Designing a nanobody against an AraC/XylS-type domain protein

The target is a protein from Oscillospiraceae that contains an AraC/XylS-type helix-turn-helix domain. The sequence used here may be just one domain of it.

Target sequence: MFRKKRGINLSYPMQGFVCFSCLTYDAQPKTVKNKINKLCDEIGGEFRDALFEFVTTEKTVTEISLKHYVSETKLYNMRKKFYESWRM

The site centres on a largely nonpolar helical stretch of the target, from Y12 to L23, with loop residues A27 and M88 nearby. The binder is a 116-residue nanobody, numbered sequentially rather than by an antibody scheme.

Starting binder: QVQLQESGGGLVQPGGSLRLSCAASGDINRFLVLGWYRQSPGKQRELVATIVKDIGPFHVYSVKGRFTISRENAKNAWYLQMNSLKPEDTGVYYCHALNDGFRLSWGQGTQVTVSS

All structures and binding effects here are computed, not measured. Each mutant is built on, and compared with, the current lead, which is initially the starting binder. Every change is to a binder residue.

1. What does F102->Y do in CDR3, where the phenylalanine rests against target Y12, Q15, G16 and C19? Prediction: the mutant is expected to reduce affinity sharply. No reliable pose emerges, so its contacts are unknown. Tyrosine adds only a hydroxyl, which may be costly to bury here without a hydrogen-bonding partner.

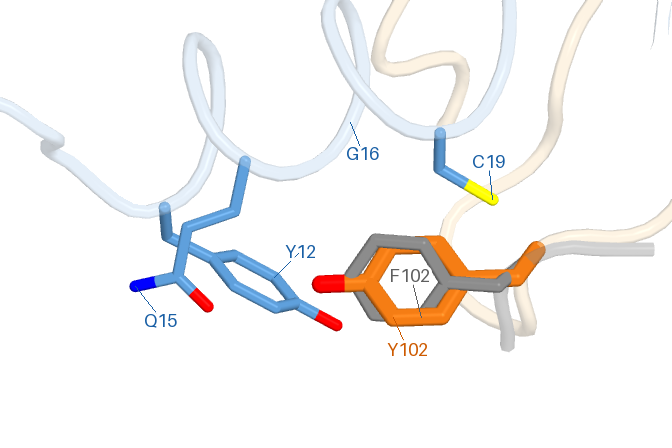
F102->Y beside target Y12, Q15, G16 and C19, with the old side chain gray, the new one orange and target residues blue. Each close-up shows one of several predicted models, with close polar atoms joined by dashes; the discussion ignores those that don't recur across predictions.

2. What follows from L98->F, replacing a CDR3 leucine that lies on target G16, C19 and F20? Prediction: the change is predicted to be neutral, and is not kept. The ring holds those contacts and reaches target L23, which binder L104 lets go. With other contacts also shifting, the extra bulk seems to redistribute packing without improving it.

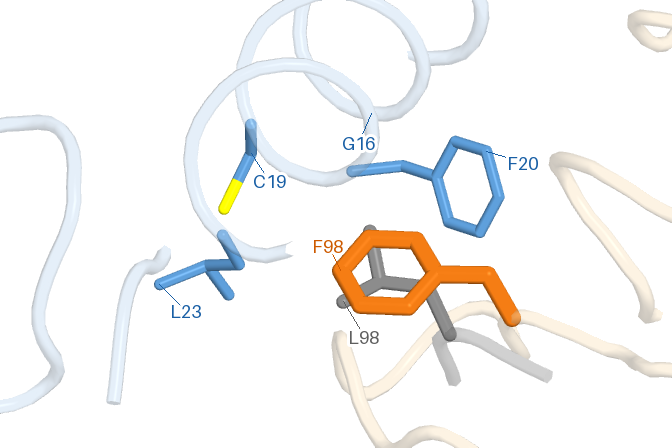
L98->F with target G16, C19, F20 and L23.

3. How does L34->A fare, when this CDR1 leucine has no consistent contact with the target? Prediction: it is predicted to boost binding, and becomes the current lead. The alanine only grazes target F20. However, binder V33 gains target G16 as binder L32 loses it, and binder T50 gains target F17. The effect is probably indirect, with the smaller side chain letting its neighbours settle differently.

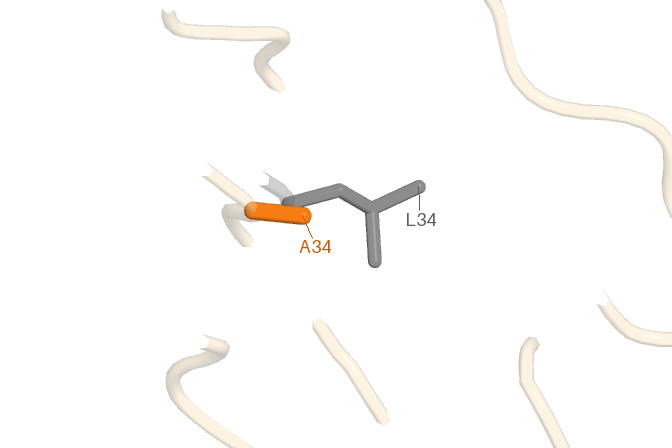
L34->A, with no target residue near enough to draw.

4. What comes of I55->V/D100->N? In CDR2, I55 touches target M14, while in CDR3, D100 forms a backbone hydrogen bond to target Y12. Prediction: the pair is predicted to strengthen binding, and both changes join the current lead. Both interactions persist, so the contacts do not explain the gain. Trimming a methyl group or removing a negative charge could help, but neither change is tested alone.

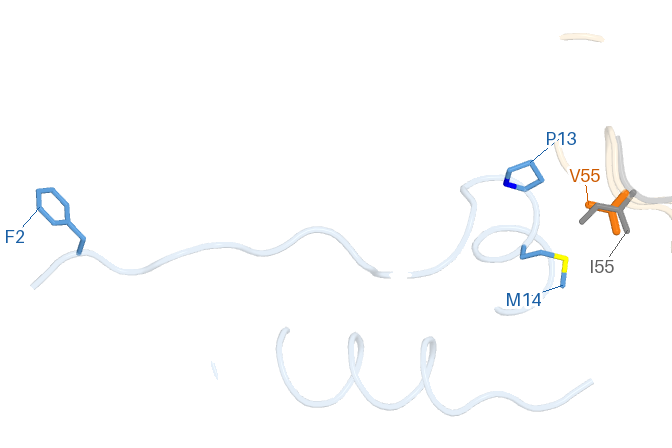
I55->V with target F2, P13 and M14.

5. What is the effect of V33->M, at a CDR1 valine sitting against target G16 and F20? Prediction: this mutant is predicted to bind far worse, and it has no dependable pose. Glycine's lack of a side chain lets a partner come close to the helix, and a long methionine may prevent that approach.

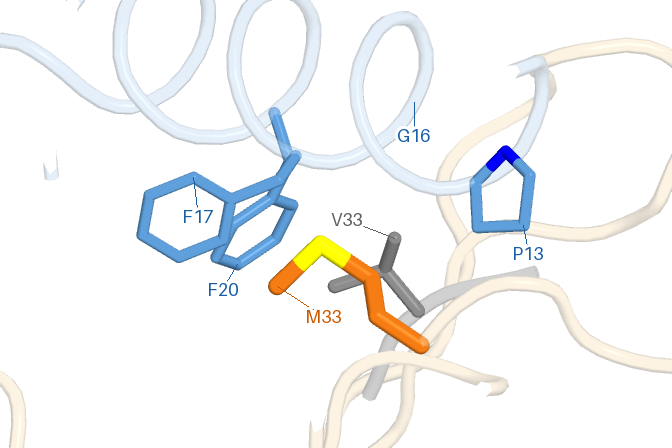
V33->M with target P13, G16, F17 and F20.

6. Does F31->Y matter, at a CDR1 position with no lasting target contact? Prediction: it is predicted to leave binding about the same, so the current lead stands. The tyrosine also stays clear of the target, which probably explains why a hydroxyl is tolerated here.

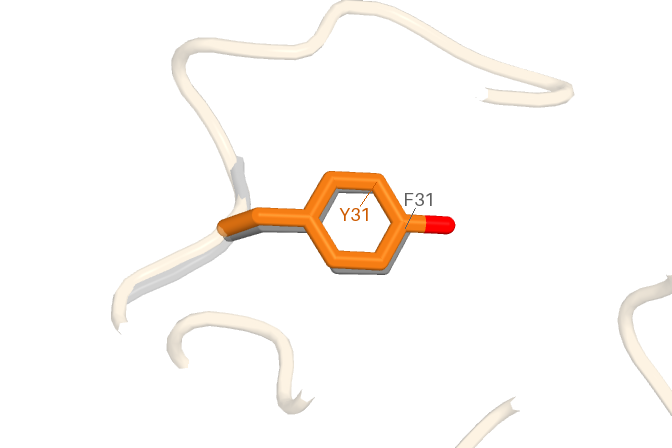
F31->Y, with no target residue within drawing range.

7. How does V52->I affect a CDR2 position that meets target P13 and F17? Prediction: it is predicted to diminish binding greatly. Isoleucine keeps both partners and adds target M14, but binder T50 loses target F17 and F20, and binder V33 trades target G16 for F17. The added methyl group may wedge the neighbouring surface away from the helix.

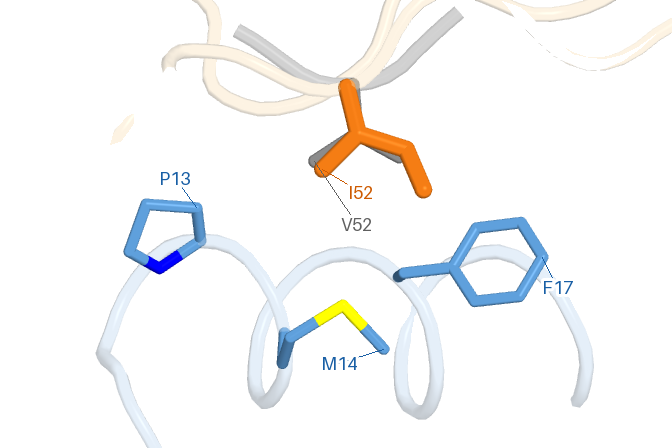
V52->I with target P13, M14 and F17.

8. What happens with L98->Y, where the leucine covers target G16, C19 and F20? Prediction: the change is predicted to be strongly deleterious, with no trustworthy pose. Phenylalanine is tolerated here on the earlier lead, so the ring alone is unlikely to be responsible. The hydroxyl is the likelier cause, being too polar or reaching too far for this patch.

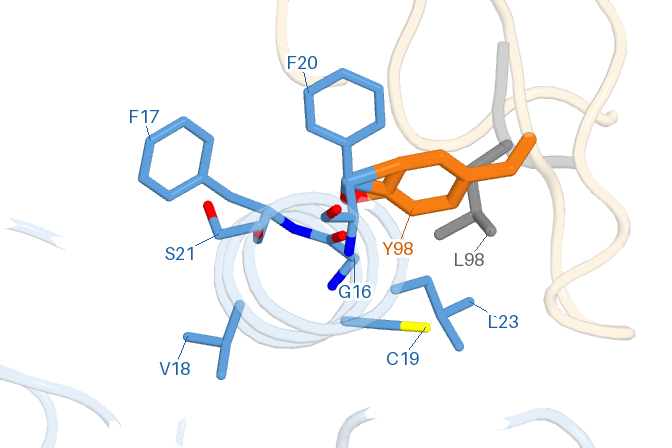
L98->Y with target G16 through S21, and L23.

9. What does H96->F bring to a CDR3 position that leans on target F20? Prediction: it is predicted to weaken binding. The new ring still meets F20, and binder L32, V33 and L47 gain contacts. Yet binder L98 loses target C19 and F20, and binder T50 loses target F17. The larger ring may displace neighbours that already fit well.

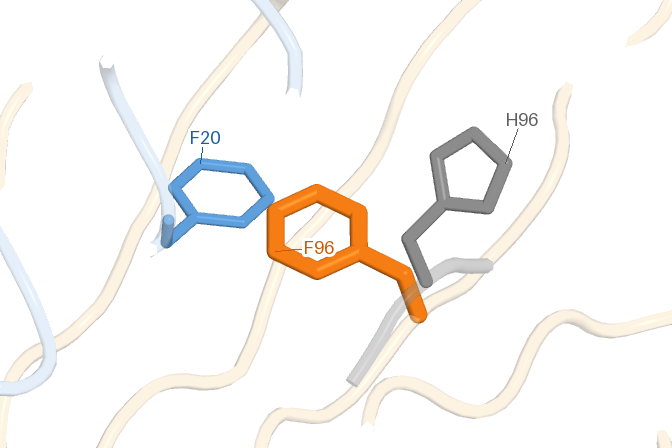
H96->F with target F20.

10. What results from R103->H, when the CDR3 arginine only brushes target E58? Prediction: the mutant is expected to reduce affinity, although histidine forms a hydrogen bond to E58. Arginine's positive charge may be worth more near this glutamate than the new bond, but the contacts alone do not account for the loss.

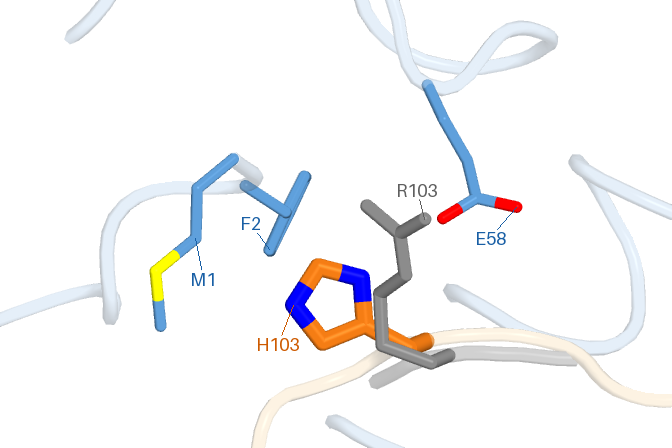
R103->H with target M1, F2 and E58.

11. How does F58->D turn out, replacing a CDR2 ring that rests on target M88? Prediction: it is predicted to be neutral, and is not adopted. Aspartate finds no stable partner, and binder V55 leaves target M14. Meanwhile, binder D54 reaches target P13 and binder Y61 reaches target F17. This edge of the interface seems able to rearrange and compensate.

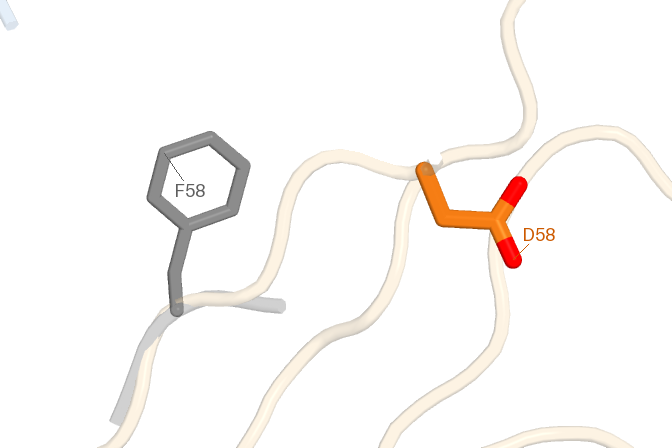
F58->D, with the old binder laid onto the new pose and no target residue close enough to draw.

12. What about N100->S, at the residue making a backbone hydrogen bond to target Y12? Prediction: it is predicted to bind much worse. That bond survives, but a backbone hydrogen bond between binder L104 and target E58, present in the current lead, disappears. Asparagine may support the shape of CDR3 better than the shorter serine does.

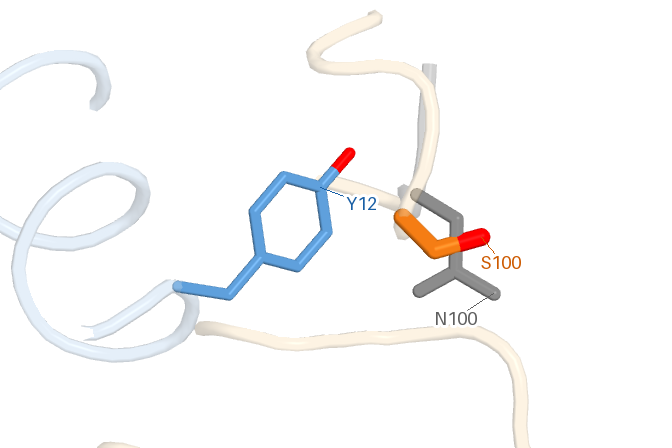
N100->S with target Y12.

13. What does V33->L do to the position facing target G16 and F20? Prediction: it is predicted to weaken binding severely. Leucine touches target F17 and F20 but no longer G16. Binder T50 and L98 both lose target F20, and L98 also loses target C19. As with methionine, the longer side chain probably holds the binder off the helix.

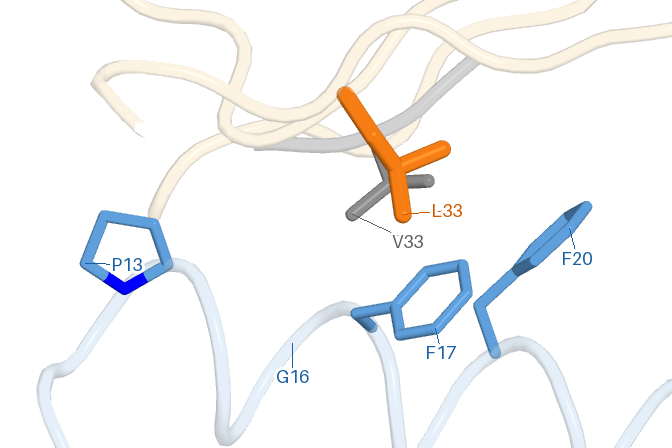
V33->L with target P13, G16, F17 and F20.

14. What is the outcome of L32->F, at a CDR1 leucine resting on target Y12? Prediction: it is predicted to diminish binding. The ring spreads across target Y12, P13 and G16, while binder V55 loses target M14. Its bulk may shift the binder enough to outweigh the wider local contact.

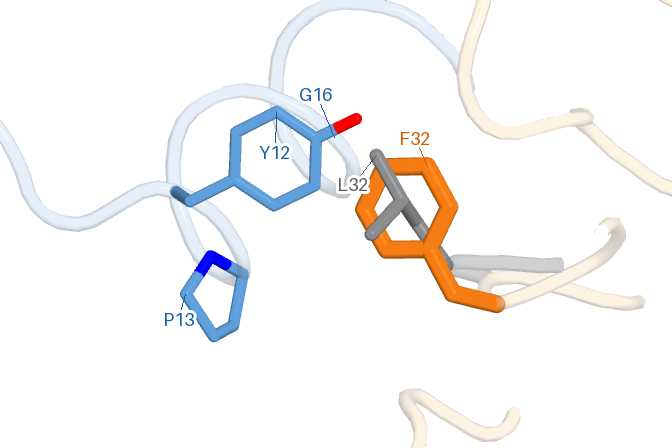
L32->F with target Y12, P13 and G16.

15. How does L32->F/F102->L behave? Binder L32 touches target Y12, and binder F102 lies on target Y12, Q15, G16 and C19. Prediction: the pair is predicted to be highly deleterious, and no credible pose is found. L32->F alone costs less, which suggests that losing the flat ring at 102 adds to the damage, though F102->L is not tested separately.

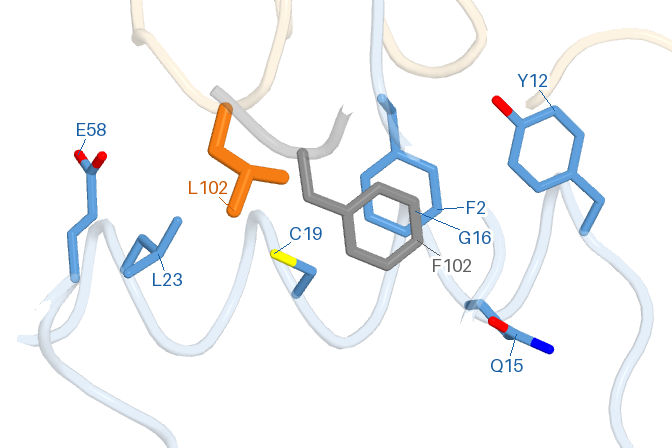
F102->L with target F2, Y12, Q15, G16, C19, L23 and E58.

16. What follows from L104->T, where the CDR3 leucine touches target F20 and makes a backbone hydrogen bond to target E58? Prediction: it is expected to enhance affinity, and becomes the current lead. Threonine only skims target L23 and E58, and binder L98 loses target G16. In return, binder V33 gains target F17, binder F102 gains target F2, and binder W106 gains target T24. The smaller residue may let these neighbours seat more closely.

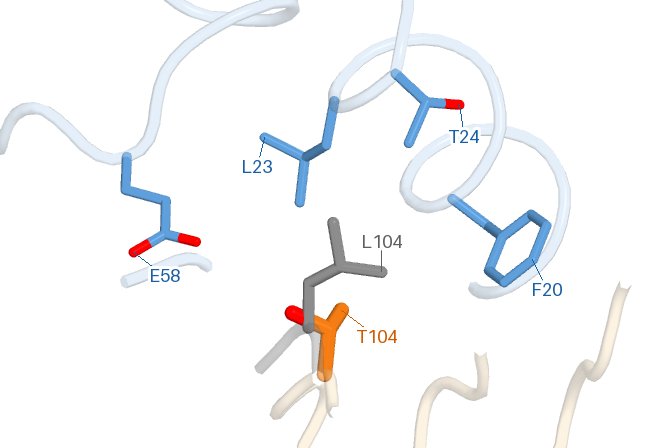
L104->T with target F20, L23, T24 and E58.

17. What does V33->I do, now that the valine meets target G16, F17 and F20? Prediction: it is predicted to bind far worse, with no convincing pose. Isoleucine keeps valine's branching next to the backbone and adds just one carbon. Together with the methionine and leucine results, this points to a tight size limit.

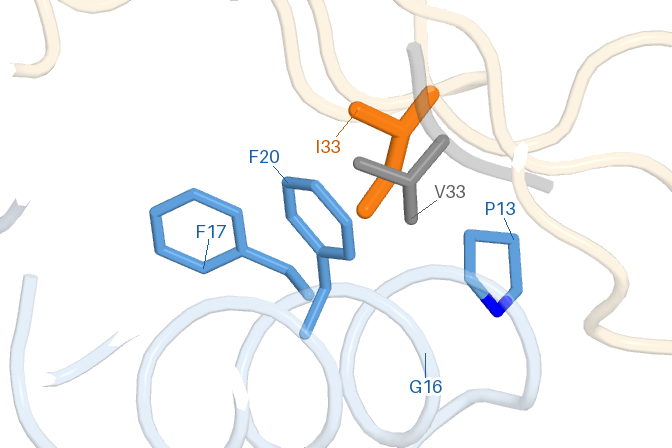
V33->I with target P13, G16, F17 and F20.

The best design is mutant 16, which carries L34->A/I55->V/D100->N/L104->T. It is predicted to bind far better than the starting binder, and its interface is modelled with confidence.

Final binder: QVQLQESGGGLVQPGGSLRLSCAASGDINRFLVAGWYRQSPGKQRELVATIVKDVGPFHVYSVKGRFTISRENAKNAWYLQMNSLKPEDTGVYYCHALNNGFRTSWGQGTQVTVSS

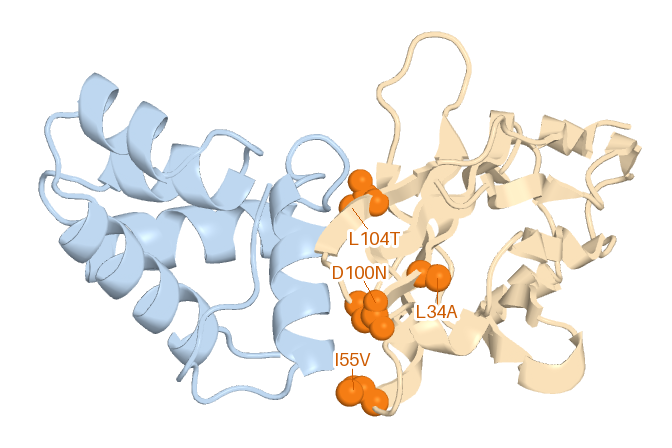
The whole final complex, with the target pale blue, the binder pale orange and side chains that differ from the start as orange spheres.

What does this target want from a binder? The predictions favor a close, mostly nonpolar fit along its Y12 to F20 helix. Binder V33, against target G16, F17 and F20, and binder V52, against target P13 and F17, do best as valine. Binder 102 favors phenylalanine over target Y12, Q15, G16 and C19, while binder 98 accepts leucine or phenylalanine over target C19 and F20. Leucine is preferred to phenylalanine at binder 32, and histidine to phenylalanine at 96.

Around this core, the predictions favor asparagine over serine at binder 100, arginine over histidine at 103, and the smaller alanine and threonine at 34 and 104. Binder 31 and 58 tolerate the changes tried. Framework residues Y37, L47 and W106 extend the modelled interface to target T24, A27 and P29, though none is varied.

The predictions argue against tyrosine at binder 98 or 102 and against extra bulk at 32, 33, 52 or 96. A side chain that gains contacts can cost its neighbours theirs, so judge each change across the whole interface.